# A nanobody against a DUF6878 protein, side chain by side chain

Our starting design was a nanobody that laid its three binding loops, the CDRs, across a helix and the neighboring loops of its target, a DUF6878 domain-containing protein from Sphingomonadaceae. Nobody measured binding here: every structure and effect came from a prediction model.

The target: MSDTATAAPPAAGSAFDACKQAFFPILAAHGIARVTIGYNGEGDEGQVNDVAAFDDAGDQVDLPAVDCERHQLGFDGTIASDVTDLASALDSFATEALCALYMGWEDNAGSCGELEILTAPRTVTLTHNWRIETFDTTVSEL

The starting nanobody: DVQLQASGGGSVQAGGSLRLSCVASQNLSNFYELGWYRQVPGSQRERVALIYAVLTNYAGSVEGRFTISRDNAKNSIYLQMNNLKPEDSAVYYCRAWDGRKYWGQGTQVTVSS

Residues were numbered sequentially along each chain, not by an antibody scheme. CDR1 and CDR2 covered the target's helix from Thr95 to Ala100, along with Met103, Leu73 and Phe75. CDR3 and the framework faced an acidic edge formed by the target's Asp44, Glu106 and Asp107.

In each round, a script placed mutations in the template, meaning the best nanobody so far, and the result was compared with that template.

## The patch around the target's Met103

We began with phenylalanine in place of Tyr52, which lay against the target's Glu96, Cys99, Ala100 and Met103 and hydrogen-bonded to Glu96. The calculation favored this mutation, and it entered the template. The ring kept those neighbors without the hydrogen bond, suggesting that this largely nonpolar patch had little use for a hydroxyl.

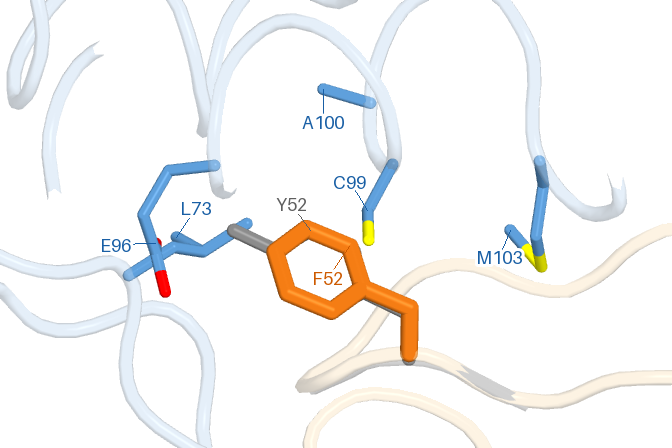
Phenylalanine in place of Tyr52 near the target's Glu96, Cys99, Ala100 and Met103, with the old side chain gray, the new one orange and target residues blue. In every panel, a dashed line is a polar contact in that particular model; the text follows the consensus of the predictions, so the two can differ.

Round two put tyrosine in place of Phe52, on that same patch, tyrosine in place of Leu55, which touched the target's Pro9, Leu73 and Ala100, and phenylalanine in place of Trp97, which touched its Thr95, Cys99, Trp105 and Glu106. Predicted binding was reduced. Both tyrosines made hydrogen bonds, but Tyr55 left the target's Ala100 and Phe97 left its Thr95. Perhaps the polar contacts could not repay the lost packing.

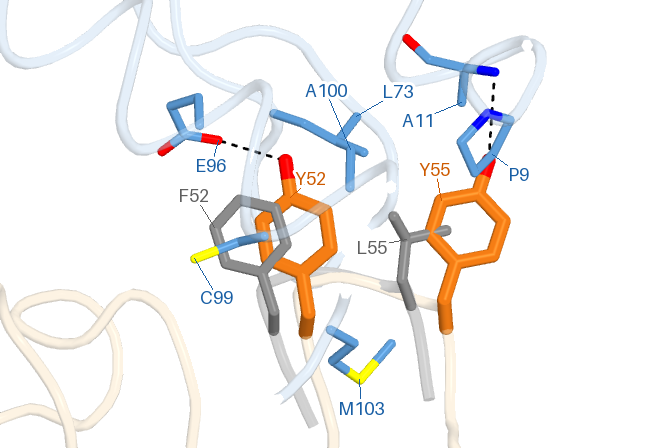
Tyrosines in place of Phe52 and Leu55, with the target's Pro9, Ala11, Leu73 and Glu96.

Next came methionine in place of Leu50, which rested on the target's Met103. This was predicted to be harmful, so leucine stayed. Methionine made the same contact, leaving the result without a clear explanation.

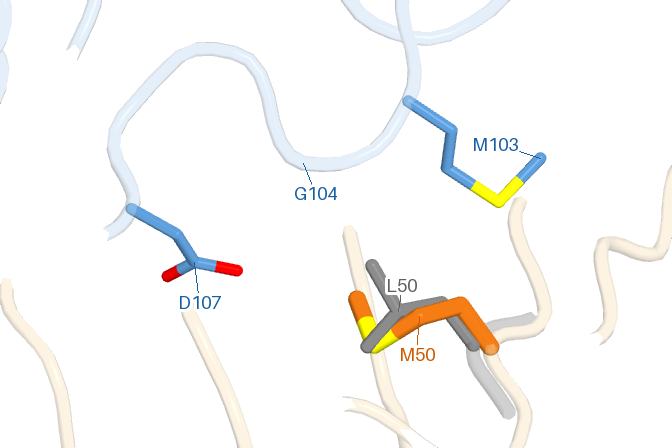
Methionine in place of Leu50, beside the target's Met103, Gly104 and Asp107.

## CDR3 and the acidic edge

Round four paired lysine in place of Gly99, which only grazed the target's Gly46, with tyrosine in place of Lys101, which touched its Asp44 and Glu106 and hydrogen-bonded to the backbone of Gly43 and Glu106. The pair was predicted to boost binding, and both joined the template.

Lys99 reached the target's Val48, hydrogen-bonded to Thr95 and formed a salt bridge with Asp91. Tyr101 lay along the target's Glu45, Gly46 and Glu106, hydrogen-bonding to Glu106 and the Gly46 backbone. The framework's Arg45 and Arg47 also gained salt bridges. Glycine leaves backbone exposed for a flat ring to cover, and lysine suits an acidic neighbor, so either mutation could have contributed.

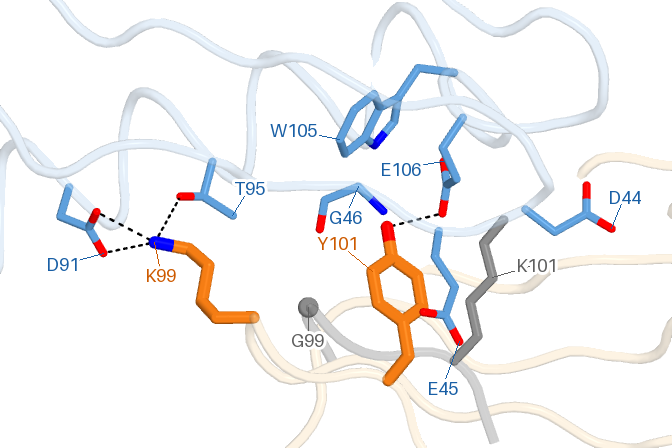
Tyrosine in place of Lys101 and lysine in place of Gly99, with the target's Glu45, Gly46, Asp91, Thr95 and Glu106.

## CDR1 and CDR2 along the helix

Then we had phenylalanine in place of Ser29, which touched the target's Phe75, and glutamine in place of Tyr32, which lay on its Thr95 and Glu96. The calculation strongly disfavored them. The model could no longer place the nanobody reliably, so there were no contacts to interpret.

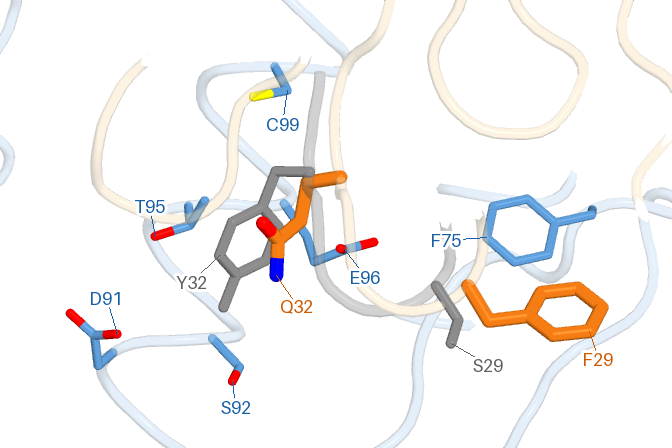
Glutamine in place of Tyr32 and phenylalanine in place of Ser29, with the target's Phe75, Thr95 and Glu96.

Round six tried phenylalanine in place of Leu50, that neighbor of the target's Met103. Predicted binding was sharply reduced. The ring reached Met103, but the nanobody's Glu33 and Phe52 lost hold of it. Given the methionine result, this site seemed to need leucine's compact, branched shape.

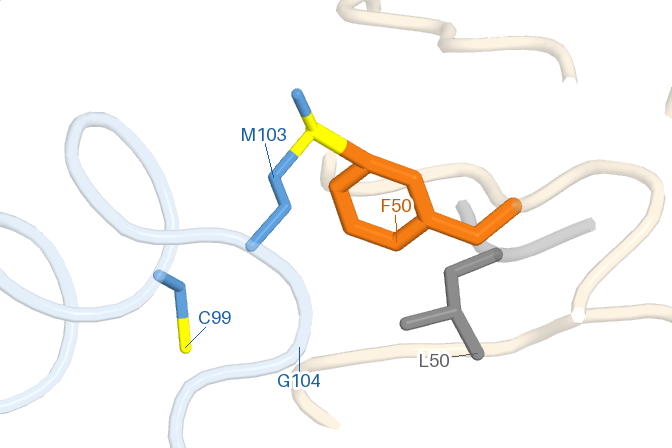
Phenylalanine in place of Leu50, near the target's Cys99, Met103 and Gly104.

Round seven brought arginine in place of Ser29, threonine in place of Glu33 and isoleucine in place of Leu55. On the target, the serine had touched Phe75, the glutamate Cys99 and Met103, and the leucine Pro9, Leu73 and Ala100. Predicted binding was improved, and all three were carried forward. The contacts persisted, Ile55 added the target's Met103, and Thr33 removed a negative charge from beside its Glu106. Less repulsion and fuller packing were both plausible reasons, though neither was tested alone.

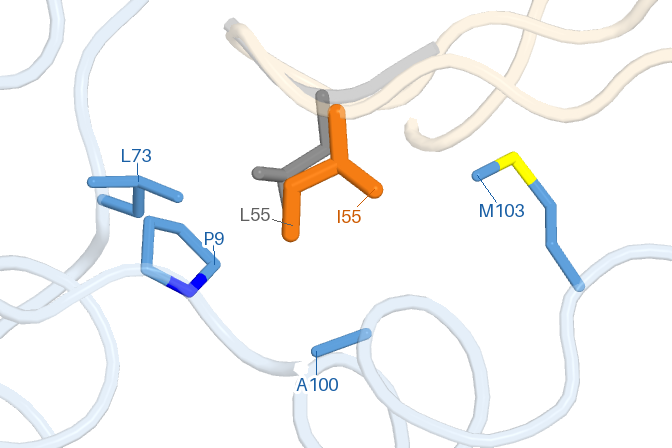
Isoleucine in place of Leu55, among the target's Pro9, Leu73, Ala100 and Met103.

## The strand at the target's Gly46

What about arginine in place of Tyr101, the ring lying along the target's Glu45, Gly46 and Glu106? It was predicted to be very harmful, and tyrosine stayed. Arginine bonded to the backbone of the target's Asp44 and Glu106 but abandoned Glu45 and Gly46. Even on an acidic surface, positive charge apparently could not replace that fit.

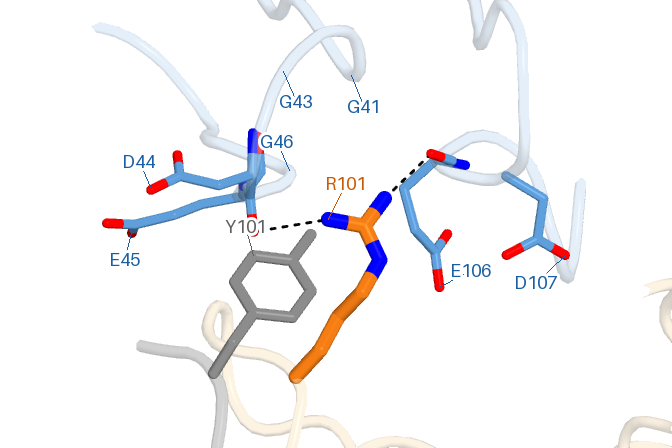
Arginine in place of Tyr101, with the target's Asp44, Glu45, Gly46 and Glu106.

Round nine combined phenylalanine in place of Tyr32, on the target's Thr95 and Glu96; leucine in place of Ile55, on its Pro9, Leu73, Ala100 and Met103; and histidine in place of Tyr101, on the strand. The set was heavily disfavored by the calculation. Phe32 kept its contacts, but Leu55 lost the target's Leu73 and Met103, and His101 lost Glu45 and Gly46. Either loss might have mattered.

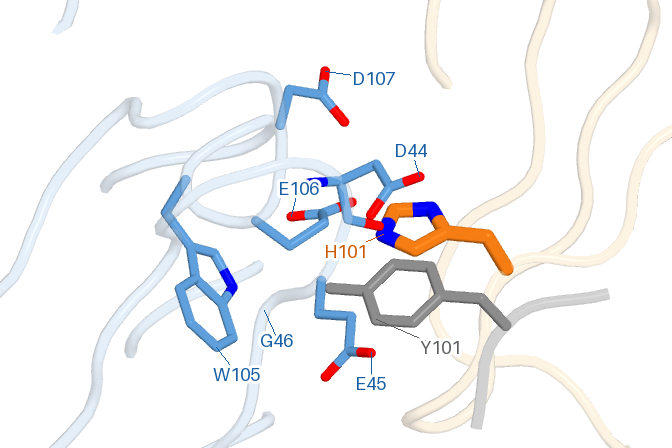
Histidine in place of Tyr101, with the target's Asp44, Glu45, Gly46 and Glu106.

We moved to leucine in place of Ile51, which hardly met the target's Met103, with glutamine in place of the strand-covering Tyr101. These were predicted to diminish binding greatly. Leu51 remained peripheral, while Gln101 touched only the target's Glu45 and made none of tyrosine's hydrogen bonds, making it the likelier cause.

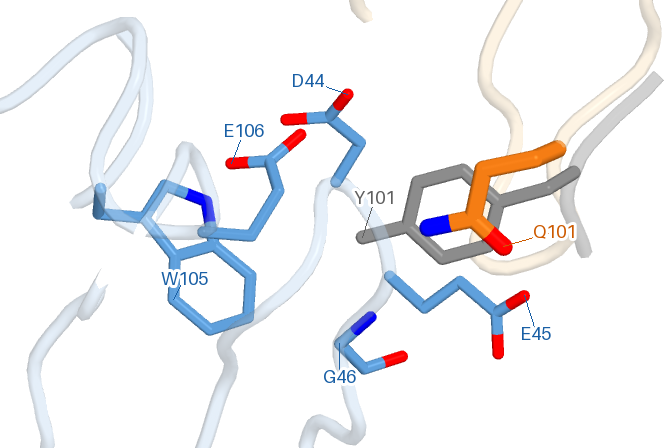
Glutamine in place of Tyr101, near the target's Glu45, Gly46 and Glu106.

Round eleven used histidine in place of Tyr32, on the helix, methionine in place of Thr56, at the fringe of the target's Met103, and asparagine in place of Tyr101, on the strand. Predicted binding fell steeply. His32 gained a hydrogen bond to the target's Glu96 and Met56 stayed marginal, but Asn101 managed only a bond to the Asp44 backbone. Once again, uncovering the strand was a plausible cost.

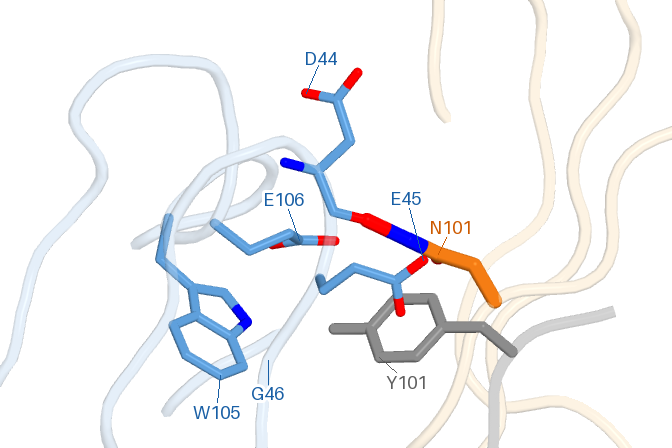
Asparagine in place of Tyr101, with the target's Asp44, Glu45, Gly46 and Glu106.

## The face of the helix

The template, unchanged since round seven, next received serine in place of Tyr32, valine in place of Ile51 and asparagine in place of Thr56. The tyrosine had covered the target's Thr95 and Glu96; the others had just brushed Met103. The calculation was firmly against the combination. Val51 and Asn56 stayed peripheral, Ser32 scarcely reached the helix, and the nanobody's Lys99 lost packing too. Serine was probably too small to stand in for the ring.

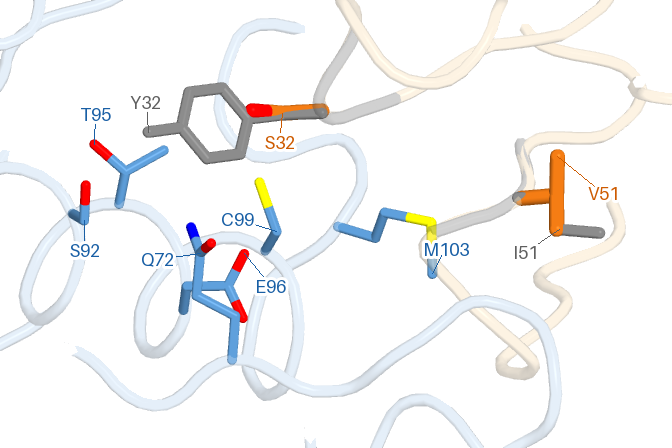
Serine in place of Tyr32 and valine in place of Ile51, with the target's Thr95, Glu96, Cys99 and Met103.

Round thirteen put leucine in place of the peripheral Ile51 and isoleucine in place of Phe52, which spanned the target's Glu96, Cys99, Ala100 and Met103. This was predicted to be severely harmful. No trustworthy arrangement of the complex emerged, so blaming the missing ring remained a guess.

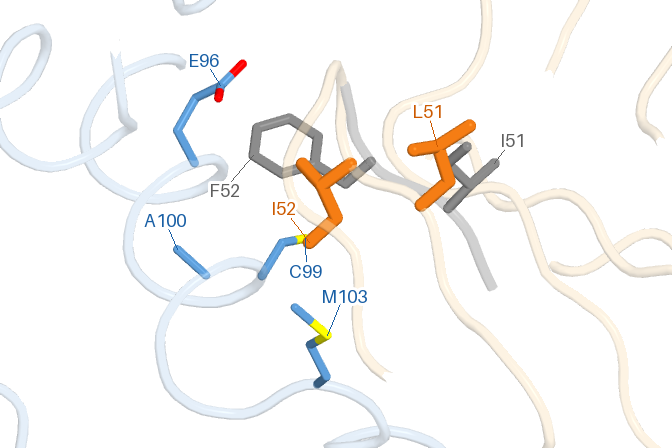
Isoleucine in place of Phe52 and leucine in place of Ile51, with the target's Glu96, Cys99, Ala100 and Met103.

At the same sites we then saw serine in place of Ile51 and valine in place of Phe52. Predicted binding was again much reduced. Ser51 only skimmed the target's Phe75, while Val52 kept Cys99 and Met103 but missed Glu96 and Ala100. The patch seemed to need a ring's breadth, although position 51 had changed both times.

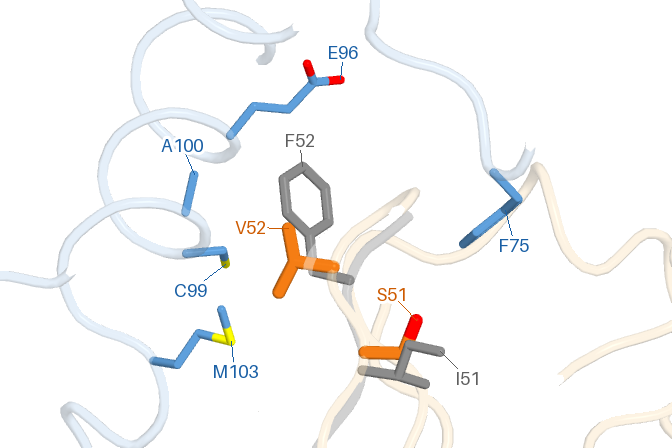
Valine in place of Phe52 and serine in place of Ile51, with the target's Phe75, Glu96, Cys99, Ala100 and Met103.

Round fifteen had lysine in place of Arg29, arginine in place of Tyr32 and tyrosine in place of Leu50. The originals had touched the target's Phe75, helix and Met103, respectively. The trio was strongly disfavored by the calculation. Lys29 and Tyr50 kept their partners, and Arg32 traded helix packing for a salt bridge with the target's Glu96. The nanobody's Thr33 lost Met103, hinting that a ring at 50 was again crowding its neighbors.

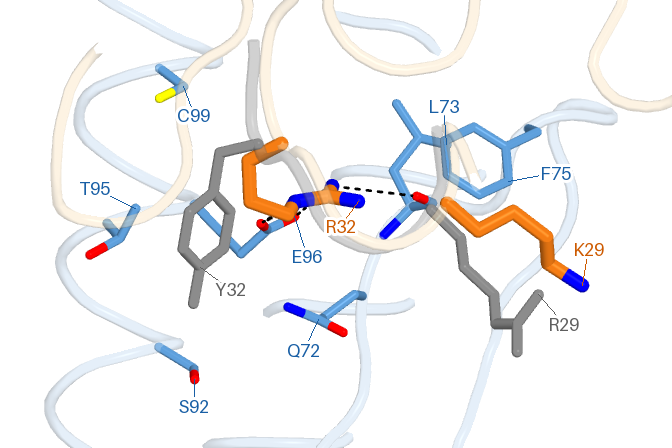
Arginine in place of Tyr32 and lysine in place of Arg29, with the target's Phe75, Thr95 and Glu96.

## CDR3 and the rim

Next was glutamate in place of Tyr101, with its packing and hydrogen bonds at the target's Gly46 and Glu106. A large drop in binding was predicted. Glu101 touched only the target's Glu45, probably adding repulsion between like charges to the loss of the ring.

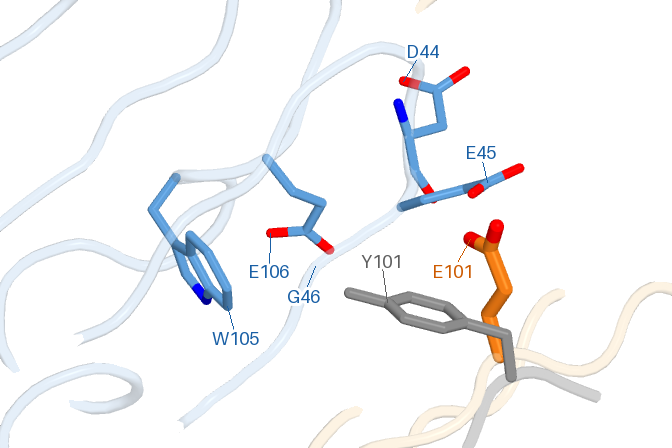
Glutamate in place of Tyr101, near the target's Asp44, Glu45, Gly46 and Glu106.

Round seventeen put leucine in place of Ile55, by the target's Leu73 and Met103; glycine in place of Trp97, by now on its Val48, Thr95 and Cys99; and lysine in place of Tyr101, on the strand. Together they were predicted to be highly harmful. The model found no dependable binding position, perhaps because two large rings had gone at once.

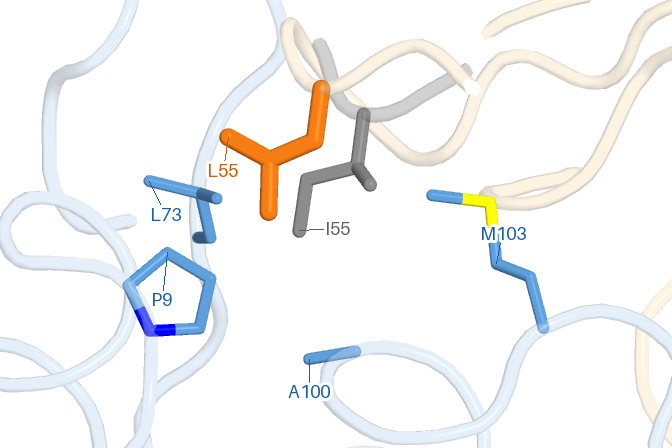
Leucine in place of Ile55, with the target's Pro9, Leu73, Ala100 and Met103.

Then came aspartate in place of Arg29, which touched the target's Phe75, and threonine in place of Val54, which touched its Asp76 and Gly77. Predicted binding was essentially unchanged, and the template was kept. Asp29 made little contact with Phe75, and Thr54 retained only Asp76, suggesting that this rim contributed little.

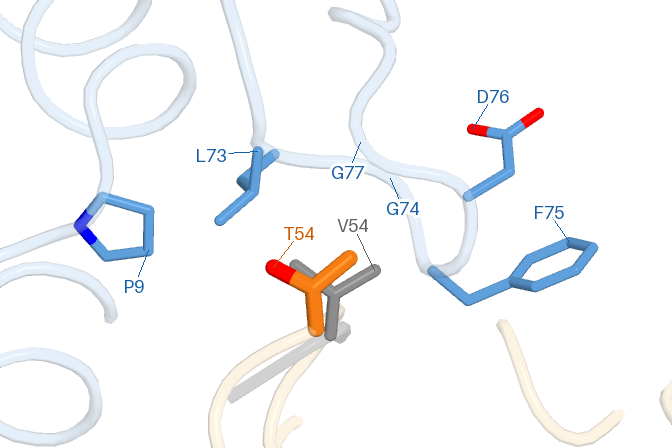
Threonine in place of Val54, beside the target's Phe75, Asp76 and Gly77.

## What this target wanted

The best design was the template from round seven, carrying Arg29, Thr33, Phe52, Ile55, Lys99 and Tyr101. Its predicted binding was greatly improved over the start, and its interface was modelled with confidence.

Its sequence: DVQLQASGGGSVQAGGSLRLSCVASQNLRNFYTLGWYRQVPGSQRERVALIFAVITNYAGSVEGRFTISRDNAKNSIYLQMNNLKPEDSAVYYCRAWDKRYYWGQGTQVTVSS

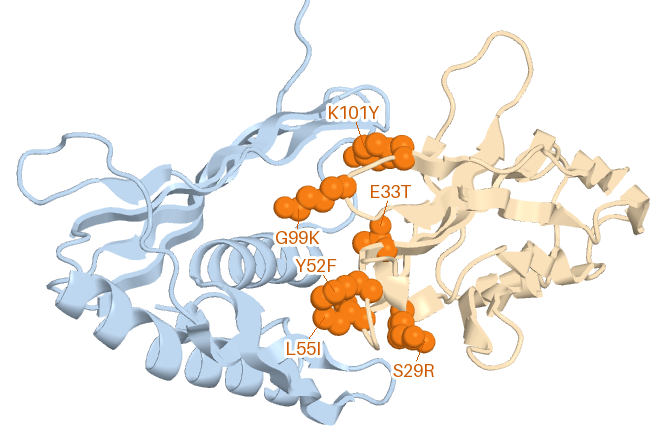
The whole final complex, with the target pale blue, the nanobody pale orange and side chains differing from the start as orange spheres.

The predictions favored nonpolar cover for the target's Cys99, Ala100 and Met103: phenylalanine at nanobody position 52 and leucine at 50. They also favored tyrosine at 101, lying along the target's Glu45 and Gly46 and bonding to Glu106. Single mutations supported each of these choices.

With less certainty, since they changed only in groups, the predictions favored rings at nanobody positions 32 and 97 against the helix, isoleucine at 55, neutral threonine at 33, and lysine at 99 to meet the target's Asp91. The nanobody's Arg45, Arg47 and Arg95 complemented the acidic edge, while positions 29 and 54 appeared tolerant of some change.

They disfavored methionine or a ring at 50, either charge in place of Tyr101, and combinations that stripped the rings from 32, 52 or 97. On this target, a new hydrogen bond or salt bridge seldom appeared to make up for lost packing.